Engineer: The target is xanthine phosphoribosyltransferase from Bacillota.

Target sequence: MERLKERILRDGRVKEGNIIKVDSFLNHQIDIALLNEIGREFKRLFDGEKITKILTIEASGIAIACITAQYFHVPVVFAKKAASQNIDGDVYTSAIMSFTHGNEYTAILEKRFLTPEDRVLILDDFLATGKAQLGMLDIAGQAGASVAGIGIVIEKGFQGGGDKLRAAGYNLQSLAIIDGMENCTIRFRD

Starting minibinder sequence: MESAKERRLKELEKDLKRAKRILKGLKSSKKTDDTEEFDKMLLKIQITRIRRALESNFSKDAQ

In silico complex, binder last:
Amino acid sequence: MERLKERILRDGRVKEGNIIKVDSFLNHQIDIALLNEIGREFKRLFDGEKITKILTIEASGIAIACITAQYFHVPVVFAKKAASQNIDGDVYTSAIMSFTHGNEYTAILEKRFLTPEDRVLILDDFLATGKAQLGMLDIAGQAGASVAGIGIVIEKGFQGGGDKLRAAGYNLQSLAIIDGMENCTIRFRD
Amino acid sequence: MESAKERRLKELEKDLKRAKRILKGLKSSKKTDDTEEFDKMLLKIQITRIRRALESNFSKDAQ
């Protein structure tokens, strides 16, 4: 998606440790016009799929999912992040380890909101190692729901999670794939 | 001769056995790194998908 790549180059900020900050337009302050373009692009990429629900994880994925859901006319459900001691109710759970922060969290989704009749589109803002996406795939599998695809706004291609998911046969579509950030210069995959 | 459905079921069962064996090997490892944890979780998800595919085919045969 060329407009997204241009925005990343203009307003993205590269930091040490292969970090890119997009907090001015994507995941802290949100540019709604850009988000509408993103939602239309995901509609185009997944239009051939019979999607019943969009699945994401809190917090930054929710805005992307809601804007995109307007084009599919389906509900959004999101997994919540919880410490293991705060889990109550009839839920699917998936343990996700955060290597960047050294913290574990558990993704939780109430079972009544995801059923075997569902065919989900998974959306998120970032894919790095792919662990958050695995958590959502795990929840979908426990529910017996099928997965139509995985839509990612920005993939860190150099971290390999996306390549592993594609090799496993998932329909992973990323709007921008970053293959390098050498010398504070972003190199996109084409 | 085997039908296409019988070949698919045999392939699914073979894939399930292979995935379970690989996962068991990974679970018995004392080494824990990010790549190994990712691979364990991906195999677990794959096993669930194969089991559901086998269940669906058995349900269709019962009809």
């Amino acid at each position: 998606m060329e407009r997204l790549k241009e925005r990343i180059l203009r307003d993205g900020r590269v930091k040490e440790g292969n970090i890119i900050k997009v907090d001015s337009f994507l995941n802290h302050q949100i540019d709604i016009a850009l988000l509408n373009e993103i939602g239309r692009e995901f509609k185009r990429l997944f239009d051939g799929e019979k999607i019943t629900k969009i699945l994401t994880i809190e917090a930054s994925g929710i805005a992307i999912a809601c804007i995109t859901a307007q084009y599919f006319h389906v509900p959004v459900v999101f997994a919540k992040k919880a410490a293991s001691q705060n889990i109550d109710g009839d839920v699917y759970t998936s343990a996700i380890m955060s290597f960047t922060h050294g913290n574990e969290y558990t993704a939780i989704l109430e079972k009544r909101f995801l059923t075997p009749e569902d065919r989900v589109l998974i959306l998120d803002d970032f894919l790095a190692t792919g662990k958050a996406q695995l958590g959502m795939l795990d929840i979908a599998g426990q529910a017996g729901a099928s997965v139509a695809g995985i839509g990612i706004v920005i993939e860190k291609g150099f971290q390999g999670g996306g390549d592993k998911l594609r090799a496993a046969g998932y329909n992973l579509q990323s709007l921008a794939i970053i293959d390098g950030m050498e010398n504070c210069t972003i190199r996109f995959r084409d | 001769m085997e039908s296409a459905k019988e070949r698919r079921l045999k392939e699914l069962e073979k894939d399930l056995k292979r995935a379970k064996r690989i996962l068991k090997g990974l679970k018995s490892s004392k080494k824990t790194d990010d790549t190994e944890e990712f691979d364990k979780m991906l195999l677990k998800i794959q096993i669930t998908r194969i089991r559901r595919a086998l269940e669906s085919n058995f349900s269709k045969d019962a009809q």

Every structure here, and every gain, loss or tie in binding, is computed rather than measured.

Round one substitutes F38W, I45A and R52Q in the binder. What happens?

Analyst: Predicted affinity falls sharply, so the starting design remains the incumbent. In its second helix, Phe38 rests against target Gly130, Leu134, Lys164 and Leu165, Ile45 meets target Leu134, Leu137 and Asp138, and Arg52 hydrogen-bonds to the target backbone at Gly141 and Gln142. The variant cannot be placed reliably. Enlarging one hydrophobic side chain, shrinking another and shortening a hydrogen-bond donor could each contribute.

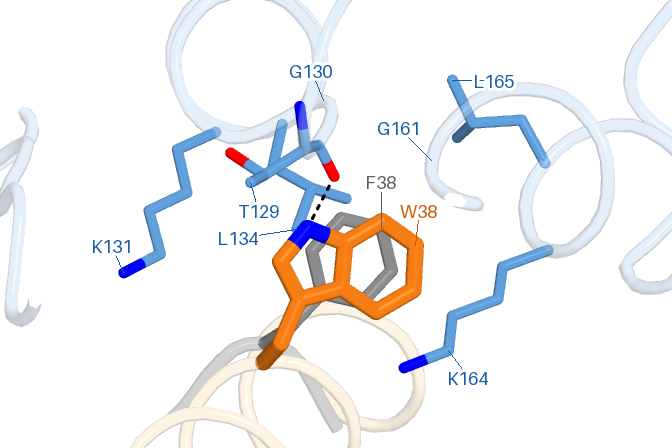
Binder substitution F38W, old side chain gray and new orange, with target residues including Gly130, Leu134 and Lys164 in blue. Each close-up shows one of several predicted models, with close polar atoms joined by dashes; the text goes by what most predictions agree on, which may be fewer bonds.

Engineer: What about I22K with R49T?

Analyst: The pair is predicted to improve binding and joins the incumbent. Binder position 22, in the first helix, has no stable target contact before or after. Arg49 grazes target Ala168 and Tyr170, whereas Thr49 grazes target Gly141. Binder Thr35 and Thr48 gain contacts with target Lys164 and Gln142 respectively, and Arg52 adds a hydrogen bond to the backbone of target Ala143. The smaller threonine may let the helix settle closer, but neither substitution is tested alone.

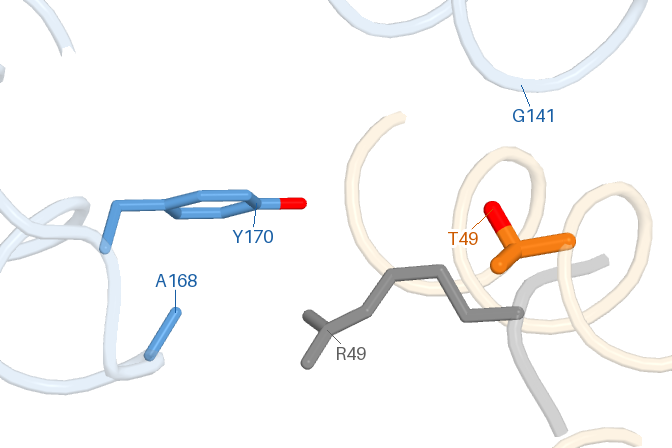
Binder substitution R49T with target Gly141, Ala168 and Tyr170.

Engineer: And S56Y?

Analyst: Computed binding is essentially unchanged, and the incumbent stays. Binder Ser56, late in the second helix, has no consistent partner. Tyrosine reaches target Pro116 and Glu117 and hydrogen-bonds to the glutamate, but binder Arg52 loses its bond to target Ala143, possibly offsetting the gain.

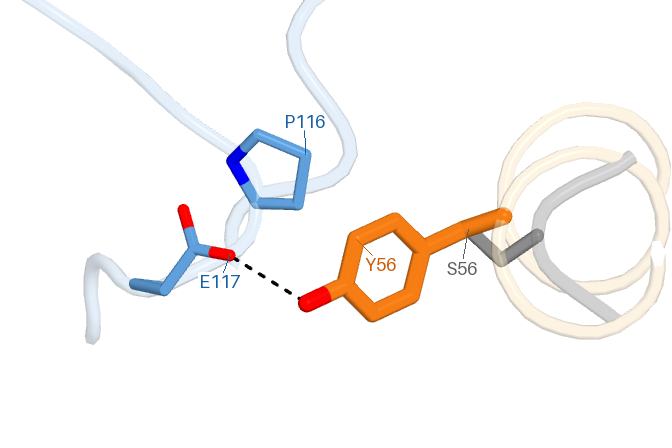
Binder substitution S56Y with target Pro116 and Glu117.

Engineer: How do E6Q, T35G and D39I fare?

Analyst: They come out far behind in the prediction and are dropped. In the incumbent, Glu6 makes no lasting target contact, while Thr35 touches target Lys164 and Asp39 forms a salt bridge with it. The substitutions remove two negative charges and put a flexible glycine in a helix, but without a dependable model of the complex, the cause is unclear.

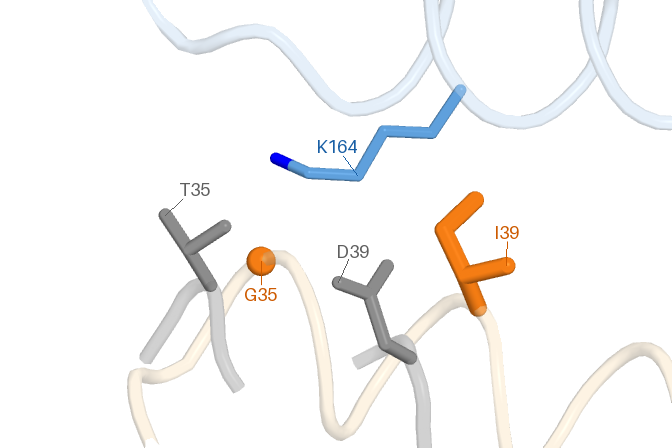
Binder substitutions D39I and T35G with target Lys164.

Engineer: Round five combines R8L, T35G and D39I. What is the result?

Analyst: Computed binding goes up, giving a new incumbent in a shifted pose. Leu8, in the binder's first helix, meets target Arg119, where Arg8 has no stable contact and might be repelled. Gly35 only brushes target Lys164, and Ile39 trades the salt bridge for packing against target Lys164, Ala167 and Ala168. Alanines and a lysine's hydrocarbon stem plausibly suit isoleucine.

Among other rearrangements, binder Arg18 gains a hydrogen bond to the backbone of target Ala168 and Leu42 reaches target Lys164 and Leu165, while binder Asp34 loses a salt bridge to target Lys131. Round four shares T35G and D39I, so the difference lies in adding Leu8, keeping Glu6, or both.

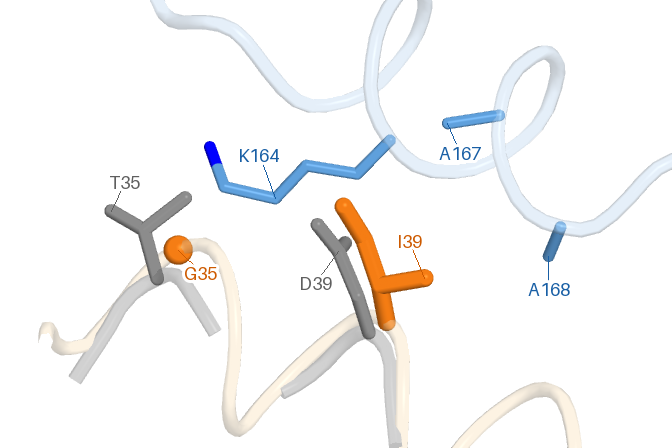
Binder substitutions D39I and T35G with target Lys164, Ala167 and Ala168, the old binder laid onto the new pose.

Engineer: What does M41K do?

Analyst: Predicted affinity rises, and Lys41 is carried forward. Both side chains lie against target Leu134, so the contacts do not explain the gain. Lysine may keep that packing through its carbon chain while offering a charged tip to water.

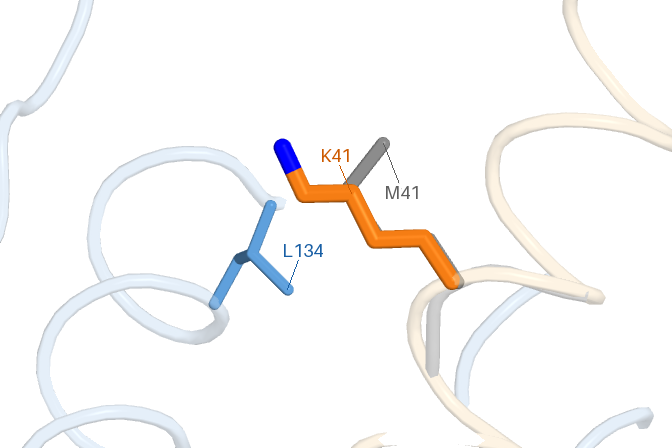
Binder substitution M41K with target Leu134.

Engineer: How about I39H and A53V?

Analyst: These are predicted to impair binding severely, so the incumbent holds. Its Ile39 sits on target Lys164, Ala167 and Ala168, and its Ala53 skims target Gly144 and Ser146. No trustworthy pose emerges for the variant. A polar histidine ring may fit the first patch poorly, and valine is less favorable in a helix than alanine, but their effects cannot be separated.

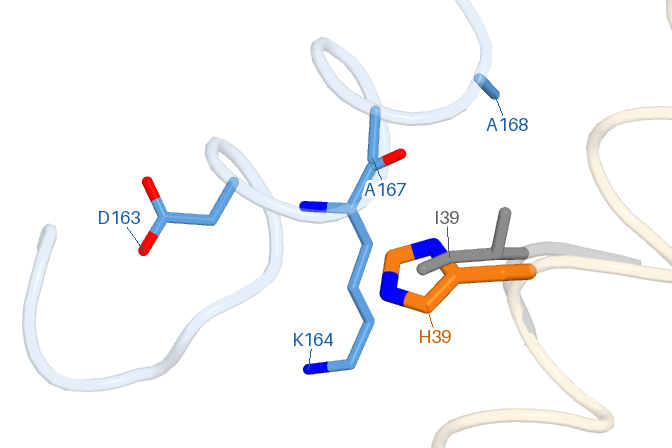
Binder substitution I39H with target Asp163, Lys164, Ala167 and Ala168, the variant laid onto the earlier design's pose.

Engineer: What follows from E11Q and I45V?

Analyst: The prediction is about level, and neither is kept. Binder Glu11 has a marginal contact with target Arg119 that glutamine lacks. Ile45 spans target Leu134, Leu137 and Asp138, while the shorter valine retains only Leu137. This position appears to tolerate a slightly smaller hydrophobic side chain.

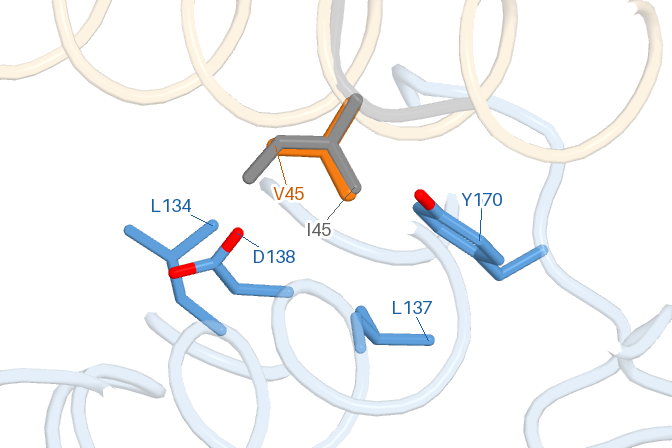
Binder substitution I45V with target Leu134, Leu137, Asp138 and Tyr170.

Engineer: And I39L with Q46R?

Analyst: Predicted affinity hardly moves, leaving the incumbent in place. Binder Leu39 covers the same three residues as isoleucine. Gln46 hydrogen-bonds to the backbone of target Ala168 and leans on target Tyr170. Arginine keeps both contacts and adds backbone hydrogen bonds involving target Gly169 and Tyr170. Smaller contacts come and go elsewhere. The cost of ordering and desolvating arginine may cancel its extra bonds.

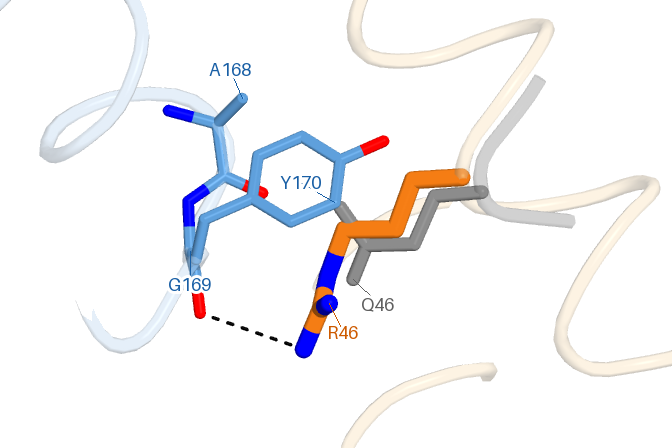
Binder substitution Q46R with target Ala168, Gly169 and Tyr170.

Engineer: Round ten brings E36T, I39L and Q46F. How does it compare?

Analyst: Computed binding goes down steeply, and the set is discarded. Binder position 36 stays off the interface, and Leu39 keeps isoleucine's partners. Phe46 lies against target Gly169 and Tyr170 without the bond to Ala168, while binder Leu8, Thr49 and Ser56 lose their contacts. Since Leu39 is tolerated in round nine, the rigid phenyl ring may be disturbing the fit, though it is not isolated.

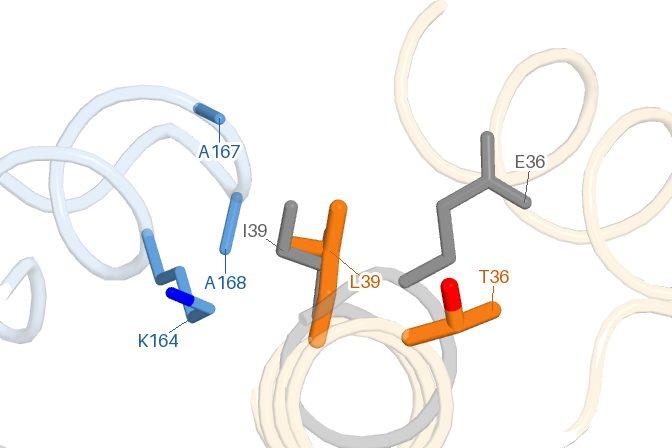
Binder substitutions I39L and E36T with target Lys164, Ala167 and Ala168.

Engineer: What about E36T with A53S?

Analyst: This pair comes out ahead in the prediction and enters the incumbent. Binder Thr36, like the glutamate, has no regular partner. Ser53 keeps alanine's light contact with target Gly144 and Ser146 and also grazes target Pro116, whose backbone gains a hydrogen bond from binder Asn57. That end of the helix may sit better, though neither substitution can take sole credit. E36T now seems a less likely cause of round ten's loss.

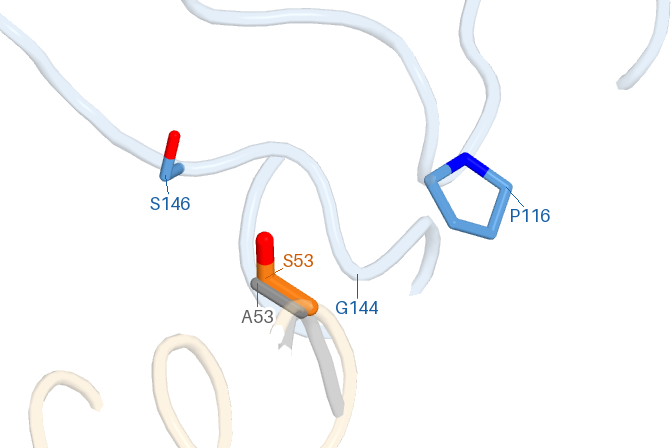
Binder substitution A53S with target Pro116, Gly144 and Ser146.

Engineer: How do F38M, L42F and S53R turn out?

Analyst: Predicted affinity falls a long way, so none is adopted. Binder Met38 retains phenylalanine's partners, and Phe42 adds target Leu137 to leucine's. However, Arg53 presses on target Gly144 and Ser146 without reaching Pro116, binder Asn57 loses its hydrogen bond, and Leu8 leaves target Arg119. Extra bulk at binder position 42 or 53 may lever those outer contacts apart, or methionine may fill the ring's space poorly.

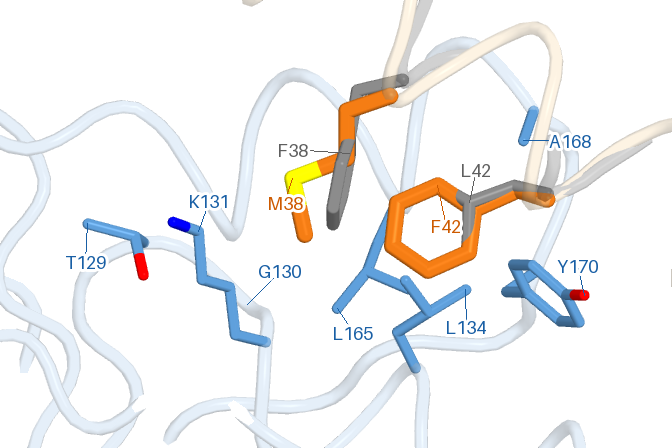
Binder substitutions L42F and F38M with target residues including Gly130, Leu134, Leu165 and Tyr170.

Engineer: And K44R with S56Y?

Analyst: Computed binding holds steady, as does the incumbent. Neither residue at binder position 44 engages the target consistently. Ser56 by now touches target Pro116, and tyrosine adds packing and a hydrogen bond with target Glu117. Binder Asn57 loses its bond to target Pro116, so tyrosine again seems to exchange one interaction for another.

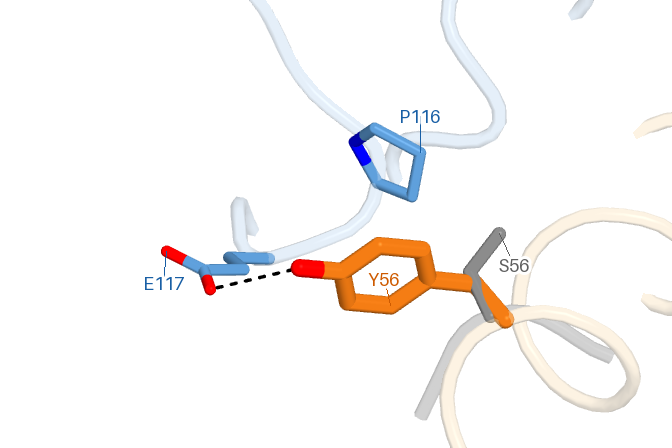
Binder substitution S56Y beside target Pro116 and Glu117.

Engineer: What happens with G35L and L42V?

Analyst: They are predicted to impair binding greatly, and the incumbent stands. Its Gly35 only skims target Lys164, but its Leu42 nestles among target Leu134, Lys164, Leu165, Ala168 and Tyr170. The variant's placement is uncertain. Valine may be too short for that largely hydrophobic pocket, or Leu35 may crowd the target lysine.

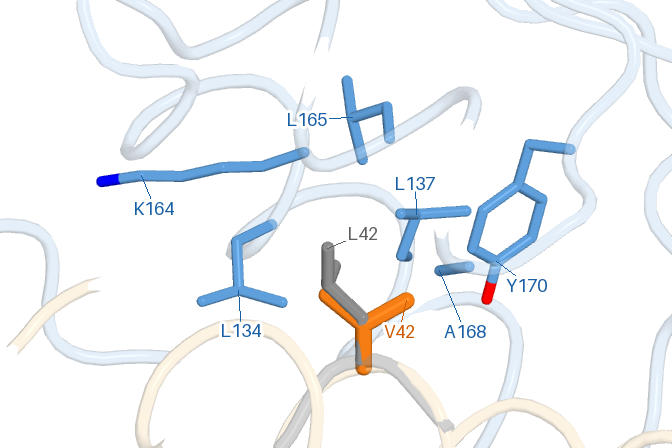
Binder substitution L42V with target residues including Leu134, Leu165, Ala168 and Tyr170.

Engineer: What do K10A, Q46M and S56Y give?

Analyst: The prediction is roughly a tie, so the incumbent is retained. Binder position 10 has no stable contact either way, and Tyr56 repeats its trade from round thirteen. Met46 lies on target Gly169 and Tyr170, giving up glutamine's bond to target Ala168. That bond therefore looks dispensable, and its loss alone is unlikely to explain round ten.

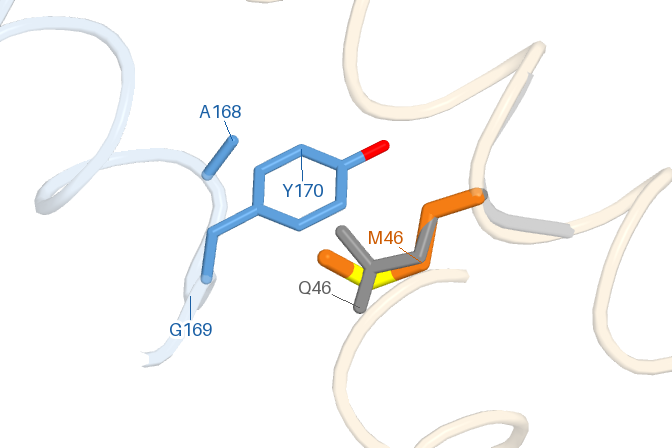
Binder substitution Q46M with target Ala168, Gly169 and Tyr170.

Engineer: Which design is best overall?

Analyst: The incumbent from round eleven, carrying R8L, I22K, T35G, E36T, D39I, M41K, R49T and A53S. It comes out far ahead of the start in the prediction, with a confidently modelled interface.

Final sequence: MESAKERLLKELEKDLKRAKRKLKGLKSSKKTDDGTEFIKKLLKIQITTIRRSLESNFSKDAQ

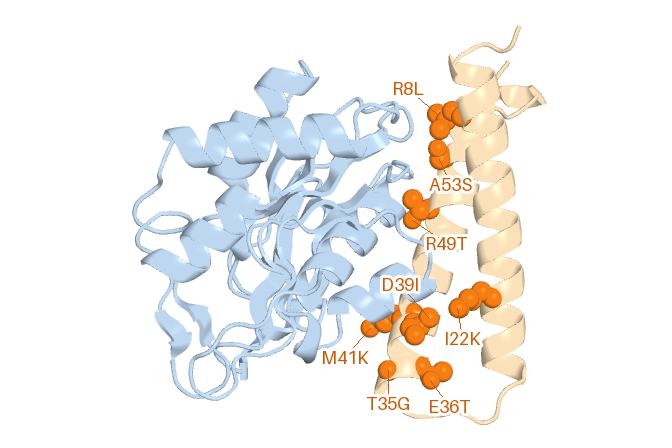
The whole final complex, with the target pale blue, the binder pale orange and side chains that differ from the start as orange spheres.

Engineer: What does this target want from a binder?

Analyst: The predictions favor a hydrophobic face on the binder's second helix, with Phe38, Ile39, Leu42 and Ile45 covering the target helices around Leu134 and Ala168. Leucine fits centrally at binder position 42, position 39 takes isoleucine or leucine, and 45 tolerates valine. Beside them, lysine is preferred to methionine at 41, the only gain traced to a single substitution.

Around that face, polar binder side chains reach the target's backbone: Arg18 and Gln46 to Ala168, Lys22 to Ala167, Arg52 to Gly141, and Asn57 to Pro116. Binder position 46 also accepts flexible arginine or methionine. The favored design has small residues at 35, 49 and 53, and Leu8 against target Arg119, though each arrives with other changes.

The predictions argue against combinations that markedly resize the hydrophobic anchors at 38, 42 and 45, or that include histidine at 39, phenylalanine at 46, or larger residues at 53. These warnings come from grouped substitutions, so individual blame is uncertain. Extra contacts at the rim, such as those of binder Tyr56, bring no predicted gain when another hydrogen bond is lost along the way.